The target is a bacterial glycine--tRNA ligase, the enzyme that attaches glycine to its tRNA, and the sequence used here may be just one domain of it. The site is a patch of loops, helices and strands with hydrophobic, polar and charged side chains.

Target sequence: MAFLIDAYYEEEVKGEKRAVLKFHPRLAPIKAAIFPLVNKDGMPEIAKNIEADLRKSLKVFYDDKGAVGRRYRRQDEAGTPYCITVDTQTIEDKTVTVRERDTMEQERIAIDRLTGYLLNKLHNV

Starting nanobody (VHH): QLQLVESGGGLVQAGGSMRLSCAASRNVGNFEMGWHRQAPGKQRELVAKIFVKTIDYADSVKGRFTISRDNTKNTVYLQMNSLKVEDTAVYYCAALDLYTDPEYWGQGTQVTVSS

Co-folded model of the target and the binder:
Amino acid sequence: MAFLIDAYYEEEVKGEKRAVLKFHPRLAPIKAAIFPLVNKDGMPEIAKNIEADLRKSLKVFYDDKGAVGRRYRRQDEAGTPYCITVDTQTIEDKTVTVRERDTMEQERIAIDRLTGYLLNKLHNV
Amino acid sequence: QLQLVESGGGLVQAGGSMRLSCAASRNVGNFEMGWHRQAPGKQRELVAKIFVKTIDYADSVKGRFTISRDNTKNTVYLQMNSLKVEDTAVYYCAALDLYTDPEYWGQGTQVTVSS
Repeated sequence: MAFLIDAYYEEEVKGEKRAVLKFHPRLAPIKAAIFPLVNKDGMPEIAKNIEADLRKSLKVFYDDKGAVGRRYRRQDEAGTPYCITVDTQTIEDKTVTVRERDTMEQERIAIDRLTGYLLNKLHNV
Repeated sequence: QLQLVESGGGLVQAGGSMRLSCAASRNVGNFEMGWHRQAPGKQRELVAKIFVKTIDYADSVKGRFTISRDNTKNTVYLQMNSLKVEDTAVYYCAALDLYTDPEYWGQGTQVTVSS
């Protein structure tokens, strides 16, 4: 109970409230969430493959419900430090977006470098 | 912020052809793009939509209309062949942002099919 209170924040982002659990990433129950942008066009299959691969090293969560922005909010509320989205560019070049919980910024990372990228981020926090 | 600008509408005789264009103000690769139309006194209806390889058409236009896109120009097209008087409507370009779910609409372009 006290641990959750210490990590809980309410912020305003562009006039809207954002509830977020800012766990230290190594203490977060889920380290990364994986999203297909839509449930078609091969994106769920790619996302499931990424989930299976990451699950070898990390506690991860697959979410395919609603728009990606709403999925970000659900993971912020759960304290998940990283969200990964398979989108239309993934089909072309095998890169995904990785969004950081605390900064709300994202970058593109090649799928074949994703596990190393996340483990490095978790180690260096 | 996304802006959509339609062009290519006008007057055409029944049986004729017309091509509509919709220019987007930025990259729309992660958007579902579509055309809707509204005839006088009727509700707006879907004509066609496209996302990646998935294309859907209204039954009333299948075989006559073709939606396509050129991602290098951020432009979506509607090729309309074998036009009928019933196709007379204002045609609107629409874009659905699949990351955030807002819909964006153009101002519309009039298509009038004369007999």

All structures are predictions, and effects on binding are judged from those computed interfaces, not measured. Residues are numbered sequentially along each chain, not by an antibody scheme. Each design is made from the best one so far, called the parent sequence, and compared with it.

Problem. The first design combines F51P and T54I in CDR2. Binder F51 rests against target V38, M43 and T88, while binder T54 hydrogen bonds to target D41. How does the pair fare?

Solution. Predicted binding is weaker, and the starting sequence stays. The model finds no reliable placement for this design. Proline may distort the loop, and isoleucine has no hydroxyl to offer D41, but either substitution could be responsible.

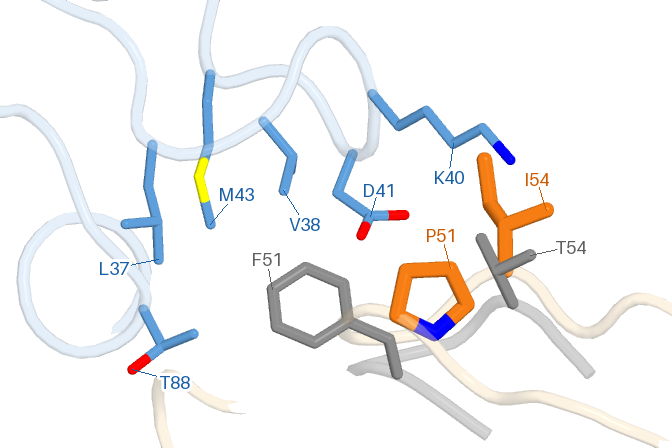
F51P and T54I near target V38, D41, M43 and T88, with old side chains in gray, new ones in orange and target residues in blue. Throughout, dashed lines are the polar contacts of just the one model drawn; the discussion ignores those that don't recur across predictions.

Problem. F51Y adds a hydroxyl to that same ring, and K53T shortens a binder lysine that only grazes target D41. What follows?

Solution. The pair is predicted to be severely damaging and is dropped. The docking is uncertain, so the cause is a guess: the hydroxyl may suit its hydrophobic neighbors poorly, or a positive charge near D41 may be missed.

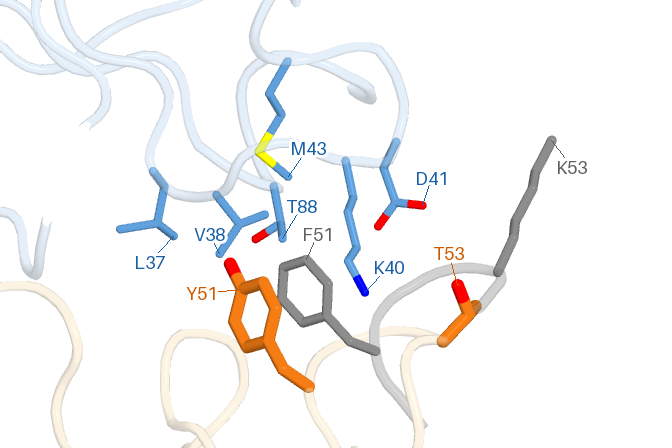
F51Y and K53T beside target V38, D41, M43 and T88.

Problem. P102R replaces a CDR3 proline that has no consistent contact with the target. Does the prediction change?

Solution. The substitution is predicted to be advantageous and enters the parent sequence. The arginine makes no lasting contact either, so contacts do not explain the gain. Removing proline's backbone constraint might let CDR3 settle differently.

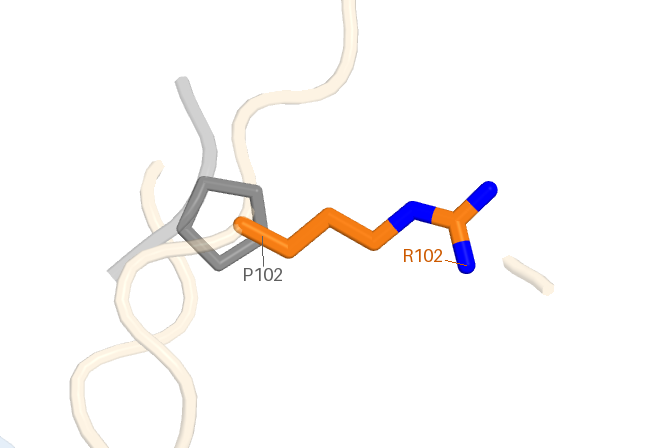
P102R, with no target residue near enough to draw.

Problem. M33L exchanges one hydrophobic side chain for another in CDR1, where the methionine does not engage the target. What is the effect?

Solution. It is predicted to be tolerated, with about the same result as the parent sequence, and is not carried forward. Leucine also stays out of the interface and probably fills much the same space.

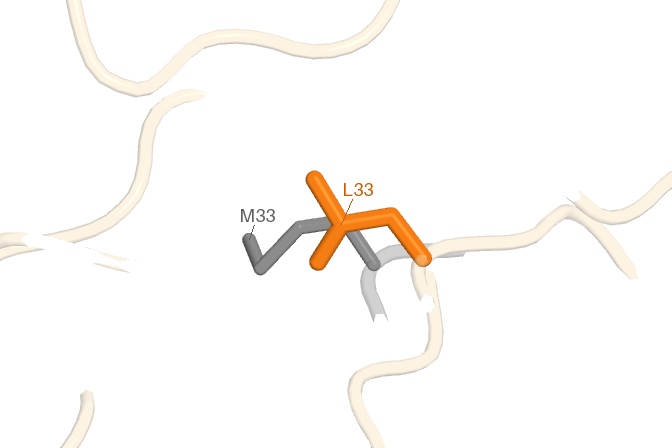
M33L, with no target residue within drawing range.

Problem. G29D and N30S come together in CDR1. The backbone of binder G29 hydrogen bonds to target T88. Binder N30 lies against target L37 and D87 and hydrogen bonds to D87 and to both the side chain and backbone of T88. How does the design compare?

Solution. By the model it is far less likely to bind, and it is discarded. No dependable complex emerges. Serine may be too short for asparagine's bonds, and the new aspartate may be repelled by target D87, but this design cannot separate the two.

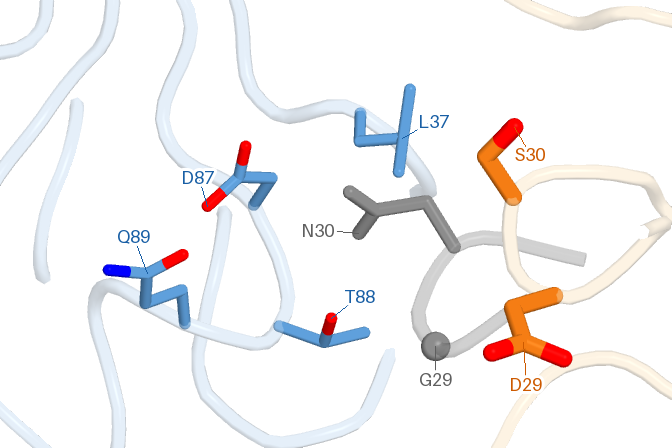
G29D and N30S next to target L37, D87, T88 and Q89.

Problem. Y99H changes a ring in CDR3. The tyrosine contacts target L37, V68, T85 and D87, hydrogen bonds to D87 and T97, and pairs its backbone with those of V68 and G69. What does histidine do here?

Solution. It is predicted to impair binding greatly, so Y99 stays. The model cannot place the variant with confidence. A smaller, more polar ring probably covers the hydrophobic residues less well and cannot reach as far.

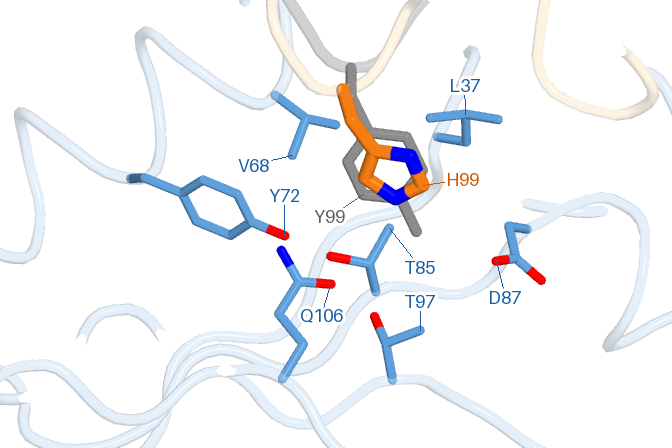
Y99H among target L37, V68, Y72, T85, D87 and T97.

Problem. N30H puts an imidazole where the binder's asparagine hydrogen bonds to target D87 and T88. Both side chains can donate and accept hydrogen bonds. Which does the model prefer?

Solution. Asparagine is kept, as predicted binding is much weaker with histidine. There is no trustworthy structure to inspect, but the bulkier ring likely presents its polar atoms in positions that do not match these partners.

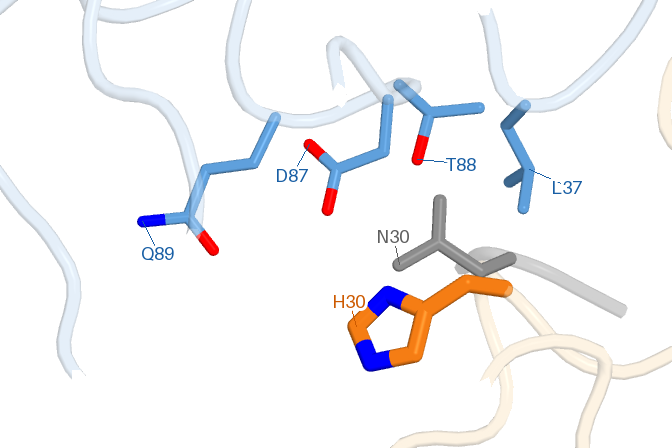
N30H facing target L37, D87 and T88.

Problem. N30Y replaces the same asparagine, beside target L37, D87 and T88, with a large aromatic residue bearing a hydroxyl. What happens?

Solution. This design is far less likely to bind, by the model, and is set aside. Its position on the target is unresolved. Tyrosine may be too large for the space, with its hydroxyl well beyond where the amide sits.

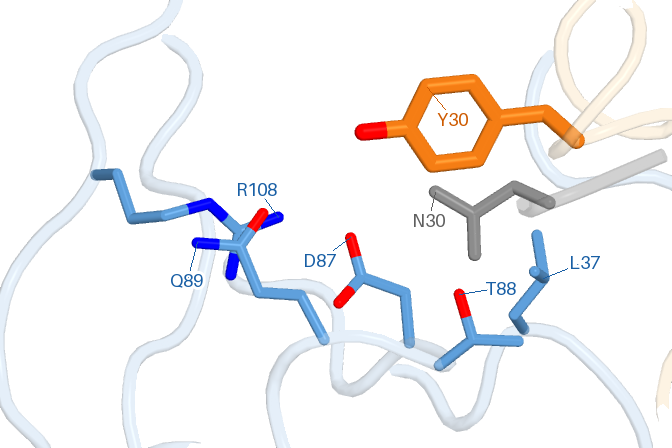
N30Y with target L37, D87, T88, Q89 and R108.

Problem. N30I roughly preserves size but makes the side chain hydrophobic. The asparagine touches nonpolar target L37 as well as polar D87 and T88. How does the trade work out?

Solution. The substitution is predicted to be highly damaging, and N30 remains. Again the complex is uncertain. Isoleucine's side chain cannot hydrogen bond, which suggests that packing against L37 alone is not enough.

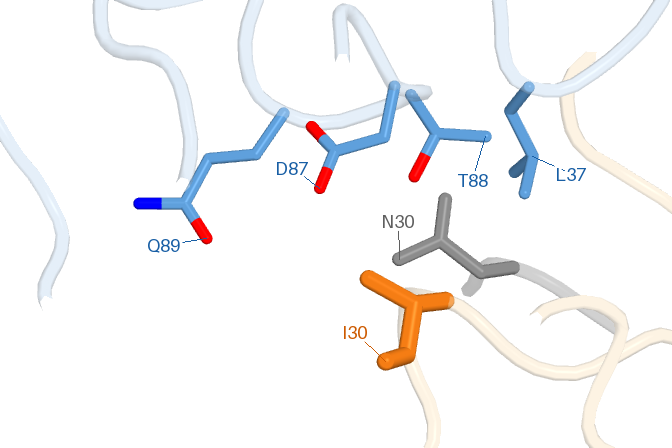
N30I alongside target L37, D87 and T88.

Problem. F51I and D56E are combined in CDR2. In the parent sequence, F51 lies against target V38, K40, M43 and T88, while binder D56 has no regular partner on the target. What is the result?

Solution. Predicted binding is stronger, and both substitutions join the parent sequence. Binder I51 only brushes target V38, K40, D41 and T88, and E56 makes no steady contact. However, the backbones of binder V52 and K53 gain hydrogen bonds to target D41, and V52 settles against target T88. A smaller residue at 51 may let the loop close around D41, although this design alone cannot assign the credit.

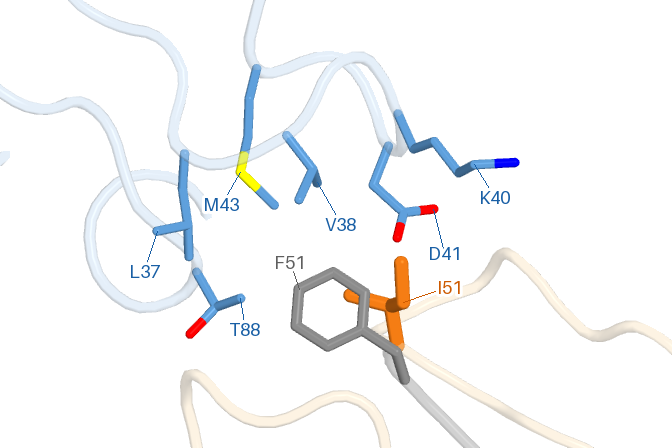
F51I near target V38, K40, D41, M43 and T88.

Problem. V52G removes a CDR2 side chain that leans on target D41 and T88, at a position whose backbone hydrogen bonds to D41. How does the interface respond?

Solution. Binding is predicted to be much weaker, so valine stays. Glycine hardly reaches D41, and backbone hydrogen bonds are also lost between binder T54 and target D41 and between binder Y99 and target V68. Valine probably both supplies packing and steadies the loop.

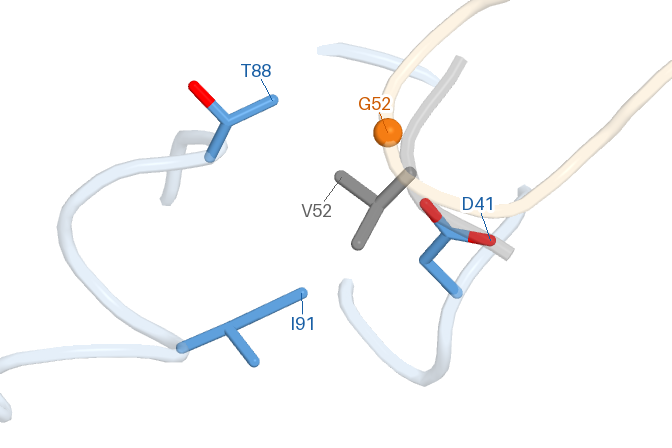
V52G beside target D41, T88 and I91.

Problem. T54R brings a long, positive side chain into CDR2. The threonine touches target K40 and hydrogen bonds to target D41 through both its hydroxyl and its backbone. What does arginine change?

Solution. It is predicted to impair binding sharply and is rejected. Binder R54 forms a salt bridge with D41 and still touches K40, but that puts two positive charges close together. The backbone bonds from binder positions 52, 53 and 54 to D41 disappear. The salt bridge apparently cannot make up for the repulsion and the lost bonds.

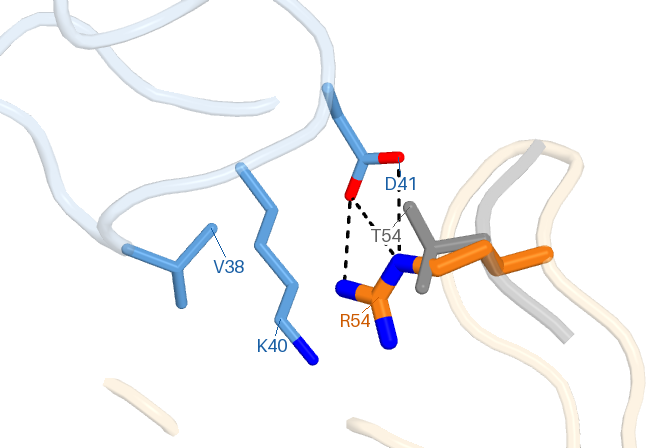
T54R with target V38, K40 and D41.

Problem. L98Y puts an aromatic ring in CDR3, where leucine sits against target L37 and V38. How does it fare?

Solution. The substitution is predicted to improve binding and is carried forward. Binder Y98 keeps both contacts and takes over the backbone hydrogen bond with target V68 from binder Y99. Y99 gives up its contact with target T85 and its hydrogen bond to D87 but now meets target Y72, while binder V52 reaches target I91. The larger ring seems to reseat the binder in a way that adds hydrophobic packing.

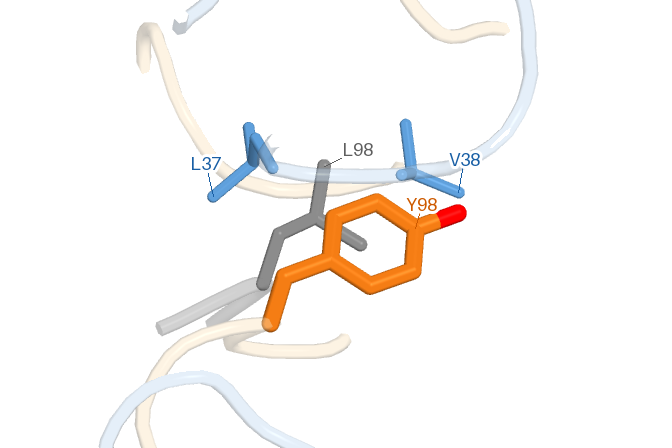
L98Y against target L37 and V38.

Problem. I51F restores the original phenylalanine where isoleucine now touches only target K40, and R102K swaps positive residues at a CDR3 position without steady contact. What comes of the two together?

Solution. The model makes this design far less likely to bind, and neither substitution is kept. Binder K102 stays clear of the interface. F51 contacts target V38, K40, M43 and T88, and binder N30 adds packing on T88, yet the backbones of binder V52, K53 and T54 all release target D41. That points toward the ring, though R102K cannot be excluded here.

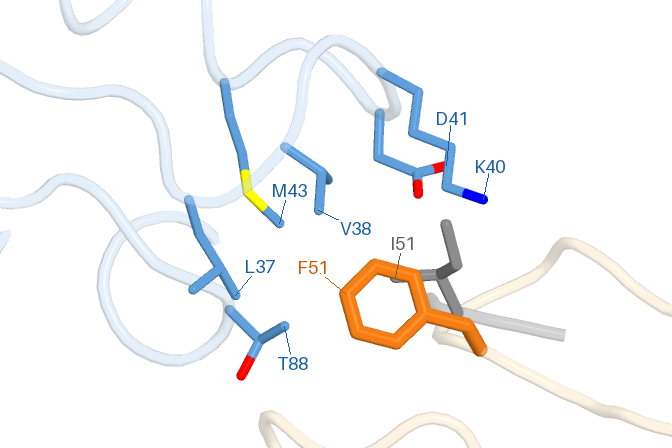
I51F amid target V38, K40, D41, M43 and T88.

Problem. I51F is now made alone, again replacing the isoleucine beside target K40, with binder R102 left in place. What is the outcome?

Solution. Predicted binding is again much weaker, so I51 stays. The ring contacts target V38, K40, D41, M43 and T88, and target K40 gains a salt bridge with binder E32 and a hydrogen bond with binder Y98. The same backbone bonds to D41 vanish, however. Phenylalanine alone suffices for the loss, probably because its bulk keeps the CDR2 backbone from D41, a cost that its extra contacts do not repay.

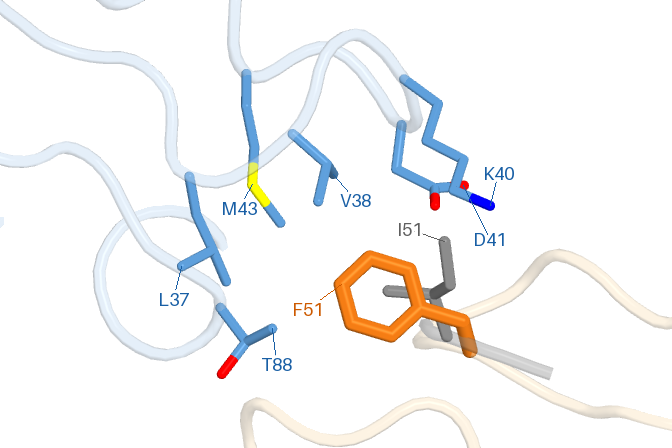
I51F surrounded by target L37, V38, K40, D41, M43 and T88.

Problem. N30S is tried by itself, putting a small polar residue in place of the asparagine that touches target L37 and hydrogen bonds to D87 and T88. How does serine compare?

Solution. It is predicted to be very damaging and is not adopted. Serine only skims L37 and T88, the hydrogen bonds are gone, and binder Y99 leaves target Y72. Elsewhere, binder I51 meets T88, and target K40 pairs with binder E32 but also nears the like-charged binder K49. Serine is probably too short to span D87 and T88.

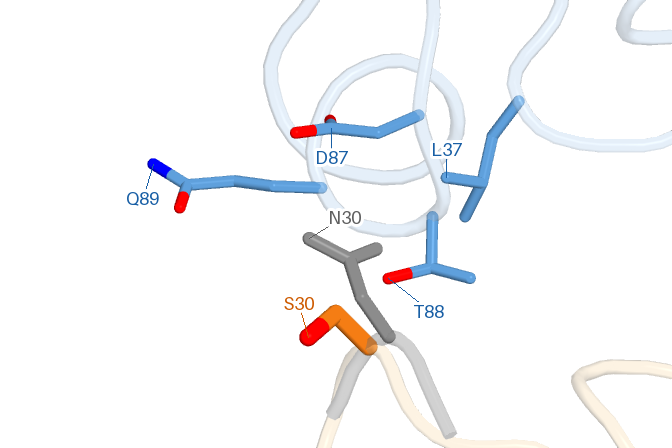
N30S near target L37, D87, T88 and Q89.

Problem. D101Q replaces an acid with a neutral amide in CDR3. The aspartate rests on target A67 and forms a salt bridge with target R70. What does the model predict?

Solution. The design is much less likely to bind, by the model, and D101 is retained. Glutamine keeps the A67 contact but loses the salt bridge, and a regained backbone bond between binder Y99 and target V68 does not compensate. The negative charge appears to be this position's main contribution.

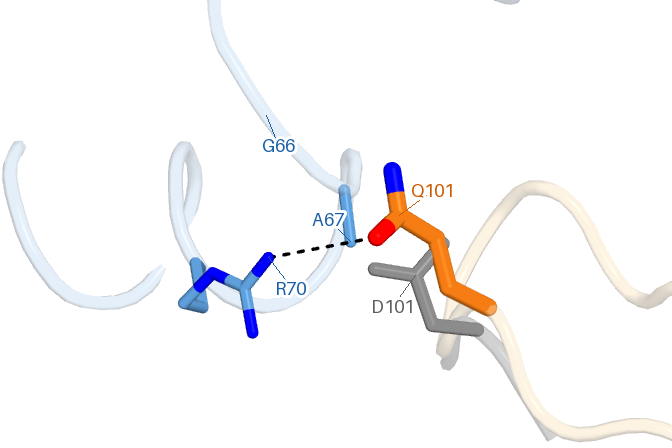
D101Q beside target G66, A67 and R70.

Problem. Y98I puts a branched aliphatic residue where the binder's tyrosine covers target L37 and V38 and bonds to the backbone of target V68. What is the effect?

Solution. Isoleucine is predicted to impair binding severely, so Y98 stays. The complex is too uncertain for contacts to be read. Since leucine is workable here in earlier designs, lack of a ring is unlikely to be the whole reason. Branching next to the backbone may fit this loop poorly.

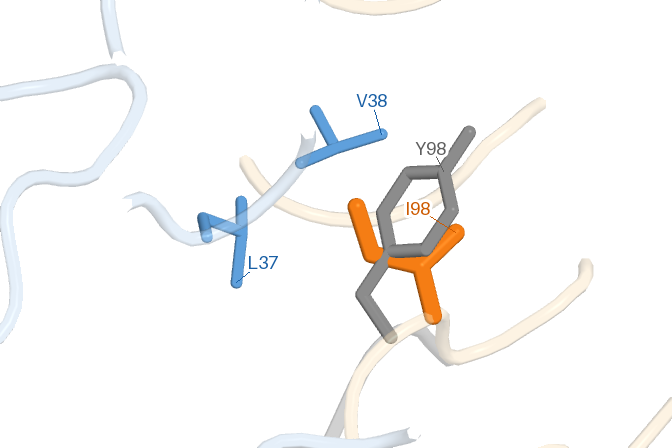
Y98I, laid onto the earlier design's pose, with target L37 and V38.

The best design carries F51I, D56E, L98Y and P102R. Its predicted binding is far stronger than that of the starting nanobody, and its interface is modelled with confidence.

Final sequence: QLQLVESGGGLVQAGGSMRLSCAASRNVGNFEMGWHRQAPGKQRELVAKIIVKTIEYADSVKGRFTISRDNTKNTVYLQMNSLKVEDTAVYYCAALDYYTDREYWGQGTQVTVSS

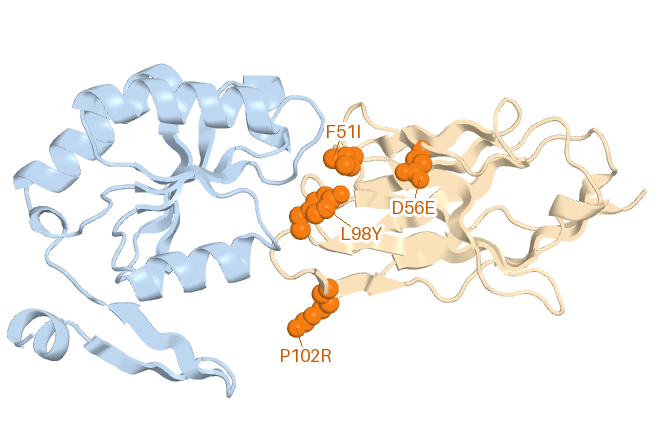
The whole final complex, with the target in pale blue, the binder in pale orange and side chains that differ from the start as orange spheres.

The predictions favor a binder that engages this target with all three CDRs. In CDR1, they favor asparagine at 30, hydrogen bonded to target D87 and T88, with the binder's G29 backbone also holding T88. Serine, histidine, tyrosine and isoleucine at 30 all fare far worse.

In CDR2, they favor a loop whose backbone at positions 52 to 54 gathers around target D41, with isoleucine at 51, valine at 52 against target T88 and I91, and a threonine hydroxyl at 54. Phenylalanine at 51, glycine at 52 and arginine at 54 each disturb that arrangement and are best avoided, even where they add contacts.

In CDR3, they favor tyrosines at 98 and 99, covering target L37, V38, V68 and Y72 and pairing with the backbone of V68 and G69, plus aspartate at 101 opposite target R70. Arginine is preferred to proline at 102 for reasons the contacts do not show, and the value of E56 alone is untested. The predictions argue against isoleucine at 98, histidine at 99 and loss of the charge at 101.